# Nanobody substitutions against cyclic pyranopterin monophosphate synthase

A glutamate on one of the target's β-strands marks this site, with two arginines nearby on the neighbouring strand. The target is bacterial cyclic pyranopterin monophosphate synthase, an enzyme of molybdenum cofactor biosynthesis, and the binder is a nanobody. All structures and outcomes here are computed predictions, and none is measured.

Target sequence: MSELTHFNAAGDAHMVDVGAKEISHRRAVAEGVIRMQGRTLDMIAAGEHAKGDVLGIARLAGIMGAKRTADLIPLCHPLALTHIDVALEVDRPQGAVRCRAAVETRGRTGVEMEALCAVQVALLTIYDMCKAVDRGMCIDAVGLLEKSGGRSGHWRRPSSQSPEPLLSPEEST

Starting nanobody: QVQLVESGGGLVQPGRSLRLSCAASGYTISNRYMAWYRQAPGKQRELVASIFGESITDYADSVKGRFTISRDNGKNTVYLQMNSLKPEDTAVYYCNVIVDGYWGQGTQVTVSS

Predicted complex (target, then binder):
Amino acid sequence: MSELTHFNAAGDAHMVDVGAKEISHRRAVAEGVIRMQGRTLDMIAAGEHAKGDVLGIARLAGIMGAKRTADLIPLCHPLALTHIDVALEVDRPQGAVRCRAAVETRGRTGVEMEALCAVQVALLTIYDMCKAVDRGMCIDAVGLLEKSGGRSGHWRRPSSQSPEPLLSPEEST
Amino acid sequence: QVQLVESGGGLVQPGRSLRLSCAASGYTISNRYMAWYRQAPGKQRELVASIFGESITDYADSVKGRFTISRDNGKNTVYLQMNSLKPEDTAVYYCNVIVDGYWGQGTQVTVSS
């Protein structure tokens, strides 16, 4: 039976007790976007691949965000993360920068929050760096894509809630 | 002009391996969301594997544990290592740039005894 786990029998917030759980490999992938004006996206894309570019700085910020998750999310356990990958791509059809983060640990609890925080901090960093030219940017669609490991096993976001890849070569006609 | 050229397909016996390559020109694949799709006769095109960043990969259930997507940004090339091939893997395999919608012409893989 599924129930909220961050409340005890008296209804108080508490950290979930993980002391009896087995150490295992755990992975989570999260995604999100930041939507912006076309000119802002052009400025970001023009600097892509340069050392210290907006996307490069945002990637590093996301990695730090994953590491600092327990400092930000009050009931999360501090975890020793074994792998953090943050990827960012200009998405011109959507008018956005797309972000995904994968986080891994060997531990007693999952890393869903670490992946989500990595995405959020990366996108917040893009906002901060570009706000002088585009205060209207909007962080959107931040969510978990998948997780694996532990007793709850593998979970994946249903495809109805994810963007589909383009399948048609109609642009060539 | 953007071109994606797949290579490495062929006819192989079940249980053997193939490595597909997708060489891009006119487009830099670094940091791009790249994928391999396949289409068997009479079937819909299906996602086989995708890669975003260096290690954020995803696989169709039917190939998980047997296929590995990777990239070499220095060669501007995406790979699909296909191990333990089965007759059900017979299809035309396509390389794809997910966001921009670019497709290669495809390479045929046939697995039969």
């Amino acid at each position: 039976m599924s129930e909220l786990t961050h409340f005890n029998a008296a209804g108080d917030a508490h950290m979930v007790d993980v002391g009896a759980k087995e150490i295992s490999h755990r992975r989570a992938v999260a995604e999100g976007v930041i939507r912006m004006q076309g000119r802002t996206l052009d400025m970001i894309a023009a600097g892509e691949h340069a050392k210290g570019d907006v996307l490069g700085i945002a990637r590093l910020a996301g990695i730090m965000g994953a590491k600092r998750t327990a400092d930000l999310i009050p009931l999360c356990h501090p975890l020793a993360l074994t792998h953090i990958d943050v990827a960012l791509e200009v998405d011109r059809p959507q008018g956005a920068v797309r972000c995904r983060a994968a986080v891994e640990t060997r531990g007693r609890t999952g890393v869903e929050m670490e992946a989500l925080c990595a995405v959020q901090v990366a996108l917040l960093t893009i906002y901060d760096m570009c706000k002088a030219v585009d205060r209207g940017m909007c962080i959107d669609a931040v969510g978990l894509l998948e997780k694996s490991g532990g007793r709850s096993g593998h979970w994946r976001r249903p495809s109805s809630q994810s963007p589909e890849p383009l399948l048609s070569p109609e642009e060539s006609t | 002009q953007v071109q994606l050229v797949e290579s490495g397909g062929g006819l192989v016996q079940p249980g053997r391996s193939l490595r597909l390559s997708c060489a891009a020109s006119g487009y830099t694949i670094s940091n791009r969301y790249m994928a391999w799709y396949r289409q068997a006769p009479g079937k819909q095109r299906e996602l086989v594997a995708s890669i975003f960043g260096e290690s954020i990969t995803d696989y169709a259930d039917s190939v998980k544990g047997r296929f590995t997507i990777s990239r070499d940004n220095g060669k501007n090339t995406v790979y699909l290592q296909m191990n333990s091939l089965k007759p059900e893997d017979t299809a035309v395999y396509y390389c794809n740039v997910i966001v921009d919608g670019y497709w290669g012409q495809g390479t045929q893989v046939t697995v039969s005894s």

Residues are numbered sequentially along each chain, not by an antibody scheme. The glutamate is target E89 and the arginines are R98 and R100. Each mutant is built on, and compared with, the working design, meaning the best sequence so far. Substitutions are always in the binder.

## 1. Y27V + R32Q

Y27V + R32Q is predicted to be strongly deleterious. In the starting CDR1, Y27 only grazes target E89, while R32 lies against E89 and forms a salt bridge with target E48. The mutant has no reliable placement on the target. Removing a positive charge beside these glutamates is a plausible cause, but the two substitutions are not separated.

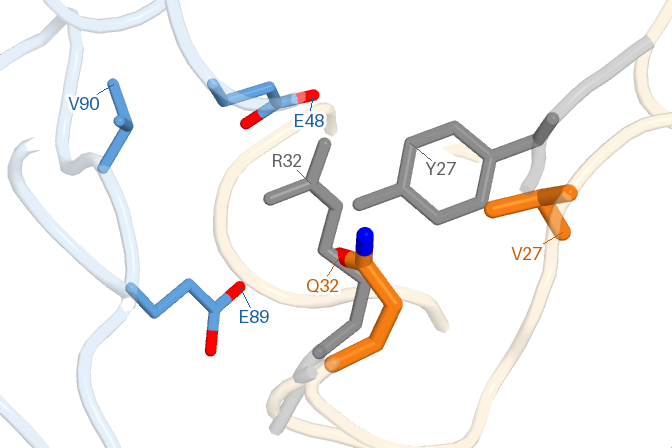
Binder Y27V + R32Q near target E48, E89 and V90, with old side chains in gray, new ones in orange and target residues in blue. Only one of the repeated predictions is pictured each time, with dashes for its possible hydrogen bonds; the discussion ignores those that don't recur across predictions.

## 2. R32N

R32N underperforms by a wide margin in silico, and its binding mode is uncertain. Asparagine is neutral and much shorter than arginine, so it can neither form the salt bridge to target E48 nor offer a long side chain to E89. Changing this position is enough on its own to unsettle the predicted complex.

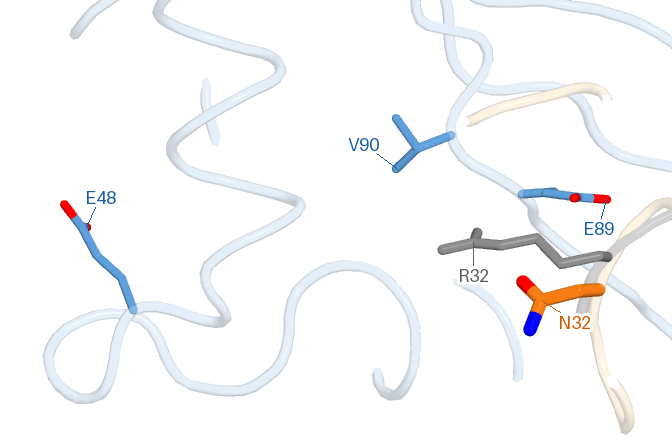
Binder R32N with target E48, E89 and V90.

## 3. G53R

G53R is predicted to be highly deleterious. G53 in CDR2 makes only glancing contact with target D85 and A87, and the arginine mutant finds no dependable position. A nearby aspartate might seem to invite arginine, but the loop may need glycine's small size or backbone freedom.

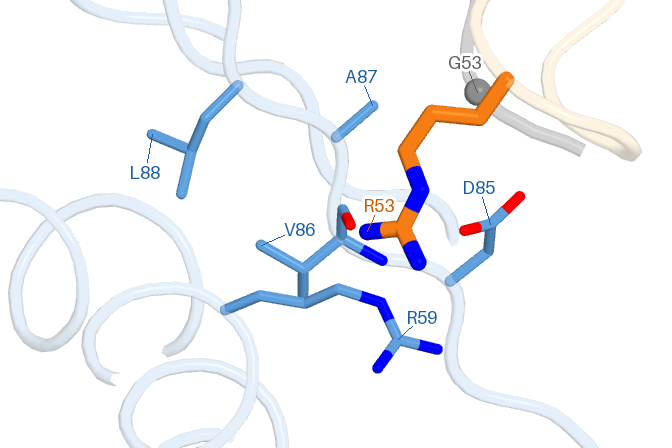
Binder G53R, overlaid on the earlier design's pose, with target R59, D85, V86, A87 and L88.

## 4. S55D

S55D falls far behind the working design in silico. S55 in CDR2 makes backbone hydrogen bonds with target R27 and D85 and also hydrogen bonds to H83 and D85. No trustworthy complex emerges with aspartate, whose negative charge would probably be repelled by D85.

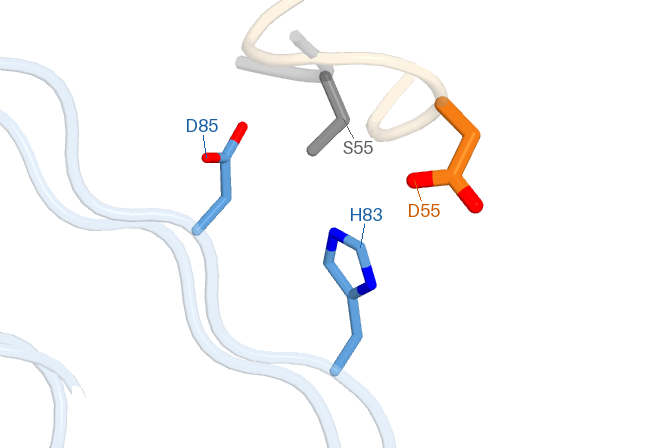
Binder S55D with target H83 and D85.

## 5. S55A + D58V

S55A + D58V is predicted to be neutral, and the working design stays. A55 keeps no consistent contact with the target. Also in CDR2, D58 forms a salt bridge with target R156 but sits near the like charge of E146. V58 replaces this mixed arrangement with packing against target V29, L145, E146 and R156.

The nanobody shifts. Binder S50 gains a hydrogen bond to target R100, and binder Y33 and F52 reach R98 and C99 respectively. The R32 salt bridge to target E48 and the E54 backbone bond to target D85 disappear. The gains and losses may simply offset each other.

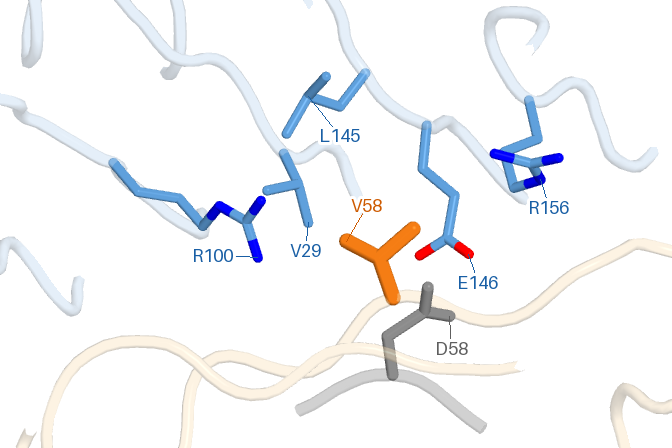
Binder D58V with target V29, R100, L145, E146 and R156.

## 6. T28F + F52Y

T28F + F52Y underperforms severely in silico and cannot be placed with confidence. T28 in CDR1 has no lasting target contact, whereas F52 in CDR2 spreads across target A87, L88, E89, R98 and R100. An added hydroxyl may fit poorly in that snug spot, though the bulky F28 could also be responsible.

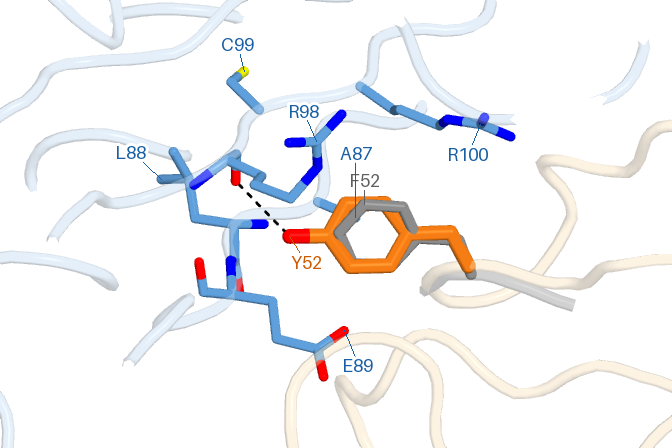
Binder F52Y with target A87, L88, E89, R98, C99 and R100.

## 7. S55Y + T57H

The predicted effect of S55Y + T57H is strongly deleterious, leaving the complex ill defined. Both CDR2 positions gain rings: one where serine bonds to target R27, H83 and D85, the other where threonine just brushes R27. Crowding is a reasonable guess, but it cannot be assigned to either substitution.

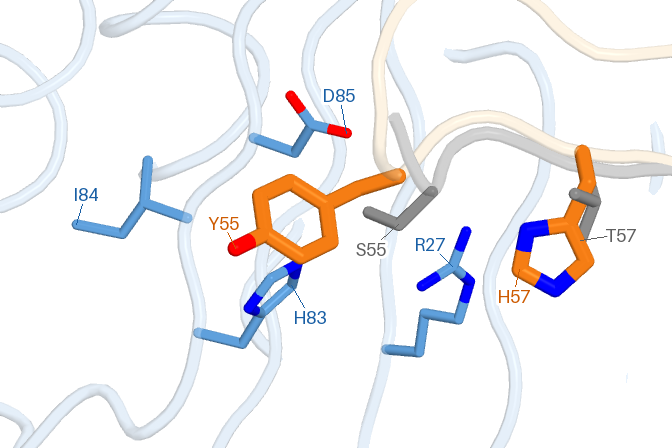
Binder S55Y + T57H, overlaid on the earlier design's pose, with target R27, H83, I84 and D85.

## 8. S55Q + D58W

S55Q + D58W also fares much worse in silico, with no credible docking arrangement. It removes the serine hydroxyl beside target H83 and D85 and the carboxylate paired with target R156. Alanine and valine are tolerated together at these same positions, which suggests that the larger side chains are the trouble.

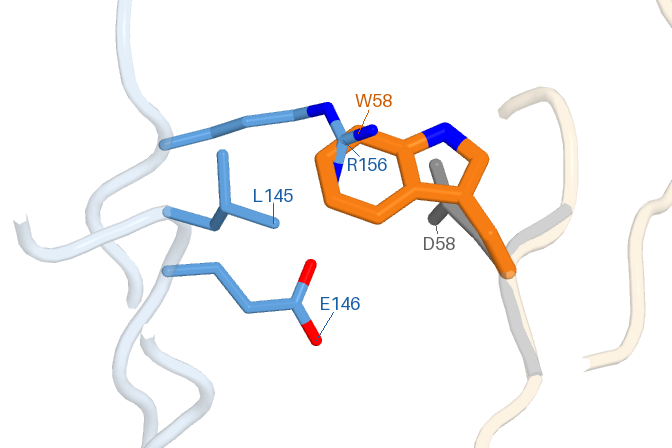
Binder D58W, overlaid on the earlier design's pose, with target L145, E146 and R156.

## 9. Y33D

Y33D is predicted to be sharply deleterious. Y33 in CDR1 makes a backbone hydrogen bond with target E89, and both rests against and hydrogen bonds to target R100. The mutant's placement is unresolved. Aspartate may be too short to reach the arginines, giving up the ring's contacts while holding a negative charge near E89.

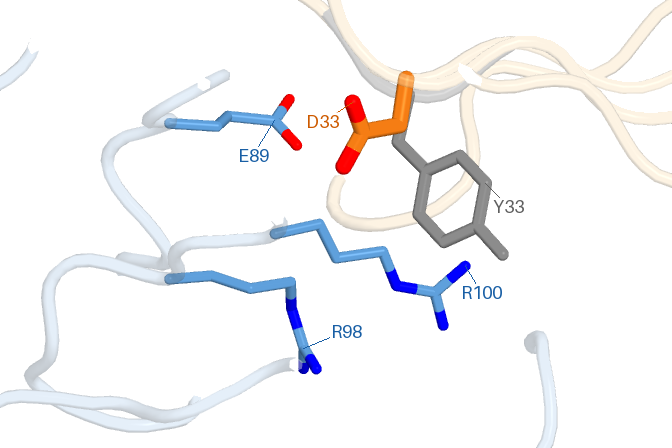
Binder Y33D, overlaid on the earlier design's pose, with target E89, R98 and R100.

## 10. V99T

V99T plainly underperforms in silico. V99 in CDR3 lies against target E89 and D91. Threonine keeps those contacts and adds a hydrogen bond to E89, but binder R32 loses its packing with E89 and binder S55 its bond to target H83. Despite the acidic surroundings, this position seems to prefer a nonpolar side chain, perhaps because the new bond does not repay the cost of burying a hydroxyl.

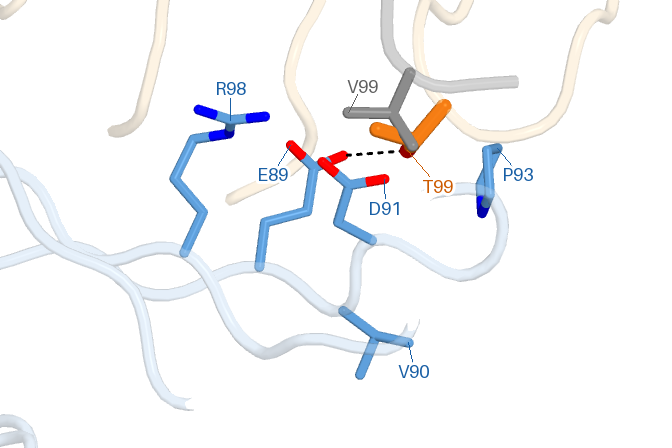
Binder V99T with target E89, V90, D91, P93 and R98.

## 11. Y27D + V99L

Y27D + V99L outperforms the starting sequence by a wide margin in silico and becomes the working design. D27 gives up the tyrosine's faint contact with target E89 and makes no stable replacement. L99 keeps E89 and D91 and extends to target R98 in this model. The longer nonpolar side chain is an appealing explanation, but neither substitution is tested alone.

The gain comes even though binder R32 loses its salt bridge to target E48, binder S55 loses its backbone bond to R27, and binder E54 approaches the like charge of D85. The E48 bridge therefore cannot be the whole reason arginine suits position 32.

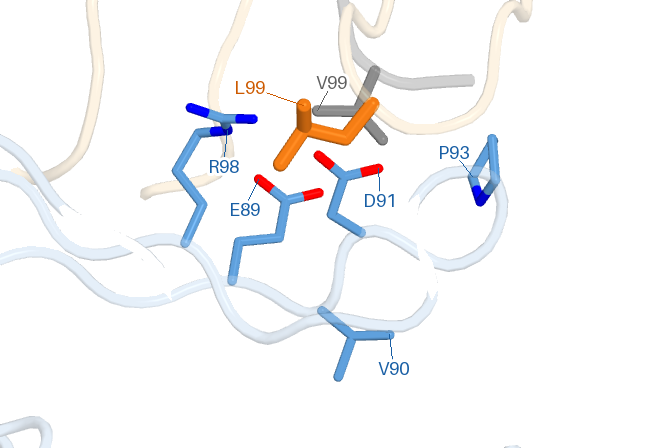
Binder V99L with target E89, V90, D91, P93 and R98.

## 12. Y33E

Y33E is predicted to be beneficial and is carried forward alongside Y27D + V99L. E33 retains the backbone hydrogen bond with target E89 and trades tyrosine's R100 contacts for a salt bridge with target R98, although its charge now sits near that of E89. Elsewhere in CDR1, T28 meets target H49 and N31 hydrogen bonds to target E48. Binder I56 loses contact with target D85, while the like-charge pairings of binder D58 with E146 and binder K64 with R156 ease.

Glutamate is one methylene longer than aspartate, which may let it reach R98. The comparison with Y33D is imperfect because that mutant lacks D27 and L99.

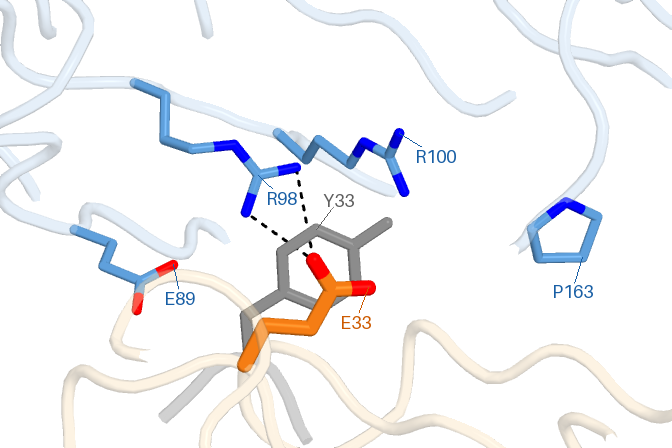
Binder Y33E with target E89, R98, R100 and P163.

## 13. S55T

S55T performs about as well as the working design in silico and is not kept. The backbone bond to target R27 is present again in the working design, and threonine preserves it along with the bonds to D85. Its contact with target H83 changes from a hydrogen bond to packing, and binder E54 is no longer close to the charge of D85. A small hydroxyl side chain appears to serve in either form.

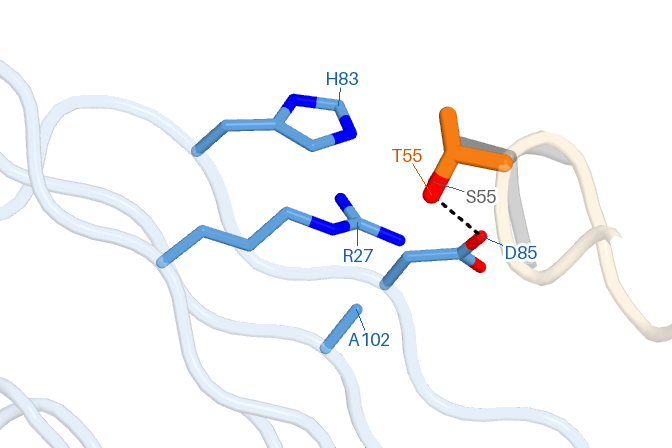
Binder S55T with target R27, H83, D85 and A102.

## 14. E33Y + F52I

E33Y + F52I is predicted to be strongly deleterious, with no convincing bound arrangement. It removes the salt bridge to target R98 and replaces the ring spanning A87, L88, E89, R98 and R100 with a branched side chain. E33Y alone would restore mutant 11, which does dock, so the collapse points to F52I, at least when paired with Y33.

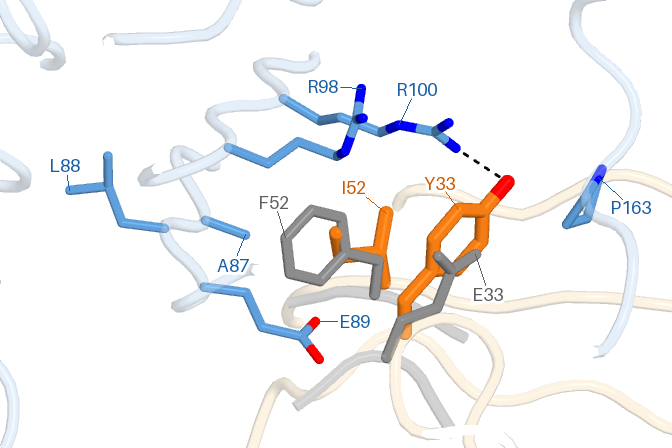
Binder E33Y + F52I with target A87, L88, E89, R98, R100 and P163.

## 15. T28S

T28S comes out neutral in the prediction, so T28 remains. Serine touches target H49 as threonine does, suggesting that the methyl group contributes little. The like-charge approach of binder E54 to target D85 disappears without a discernible benefit.

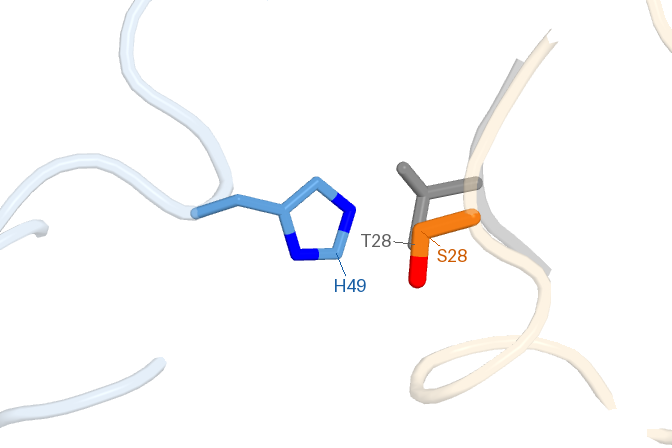
Binder T28S with target H49.

## 16. F52L

F52L is predicted to be deleterious. Leucine still touches target A87 and R100 but loses L88, E89 and R98. Hydrophobicity alone seems insufficient here: the broad, flat ring covers a stretch of sheet that leucine cannot.

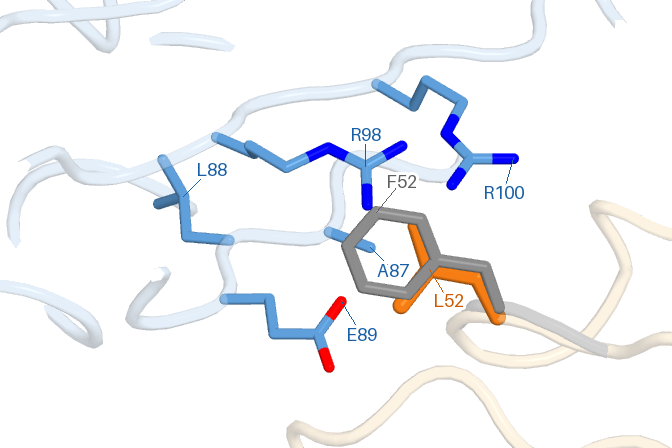
Binder F52L with target A87, L88, E89, R98 and R100.

## 17. F52L + L99T

F52L + L99T underperforms greatly in silico. L52 again reaches only target A87 and R100. T99 keeps leucine's contacts with target E89 and D91 and adds a hydrogen bond to E89, while binder K64 moves near the like charge of target R156. The drop exceeds that of F52L alone, consistent with V99T in suggesting that a hydroxyl at 99 costs more than its bond returns.

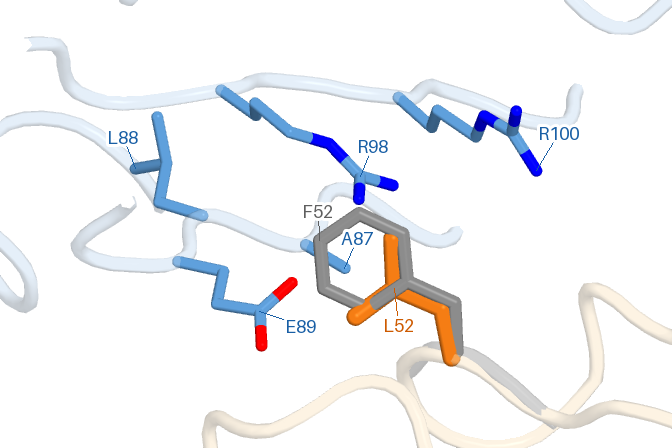
Binder F52L with target A87, L88, E89, R98 and R100.

## The final design and what the target wants

The best design overall is mutant 12, carrying Y27D + Y33E + V99L. It far outperforms the starting nanobody in silico, and its interface is predicted with confidence.

Final nanobody: QVQLVESGGGLVQPGRSLRLSCAASGDTISNREMAWYRQAPGKQRELVASIFGESITDYADSVKGRFTISRDNGKNTVYLQMNSLKPEDTAVYYCNVILDGYWGQGTQVTVSS

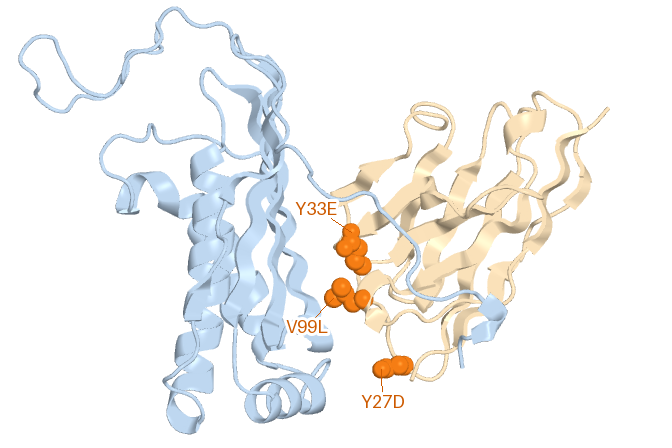
The whole final complex, with the target in pale blue, the binder in pale orange and side chains that differ from the start as orange spheres.

The predictions favor a binder centred on target E89, R98 and R100. They favor phenylalanine at binder position 52 to cover the sheet, glutamate at 33 to pair with R98, and arginine at 32, which forms a salt bridge with E89 in the final model. Position 99 prefers a nonpolar side chain against E89 and D91, with leucine supported only in combination with D27.

Around this core, the models favor glycine at 53 and a small residue at 55, where serine or threonine bonds to target D85. Either of those hydroxyl residues also serves at 28, beside target H49. Binder I56 lies against target R100, A101 and A102, D58 pairs with R156, and framework R45, Y94 and W103 meet the segment around P169, though these contacts are not tested individually.

The predictions argue against aliphatic replacements for F52, short neutral amides at 32, aspartate at 33 or 55, and threonine at 99. Added bulk in CDR2 fares poorly wherever it is tried, and a new hydrogen bond or a nearby opposite charge is not enough to make a substitution favorable.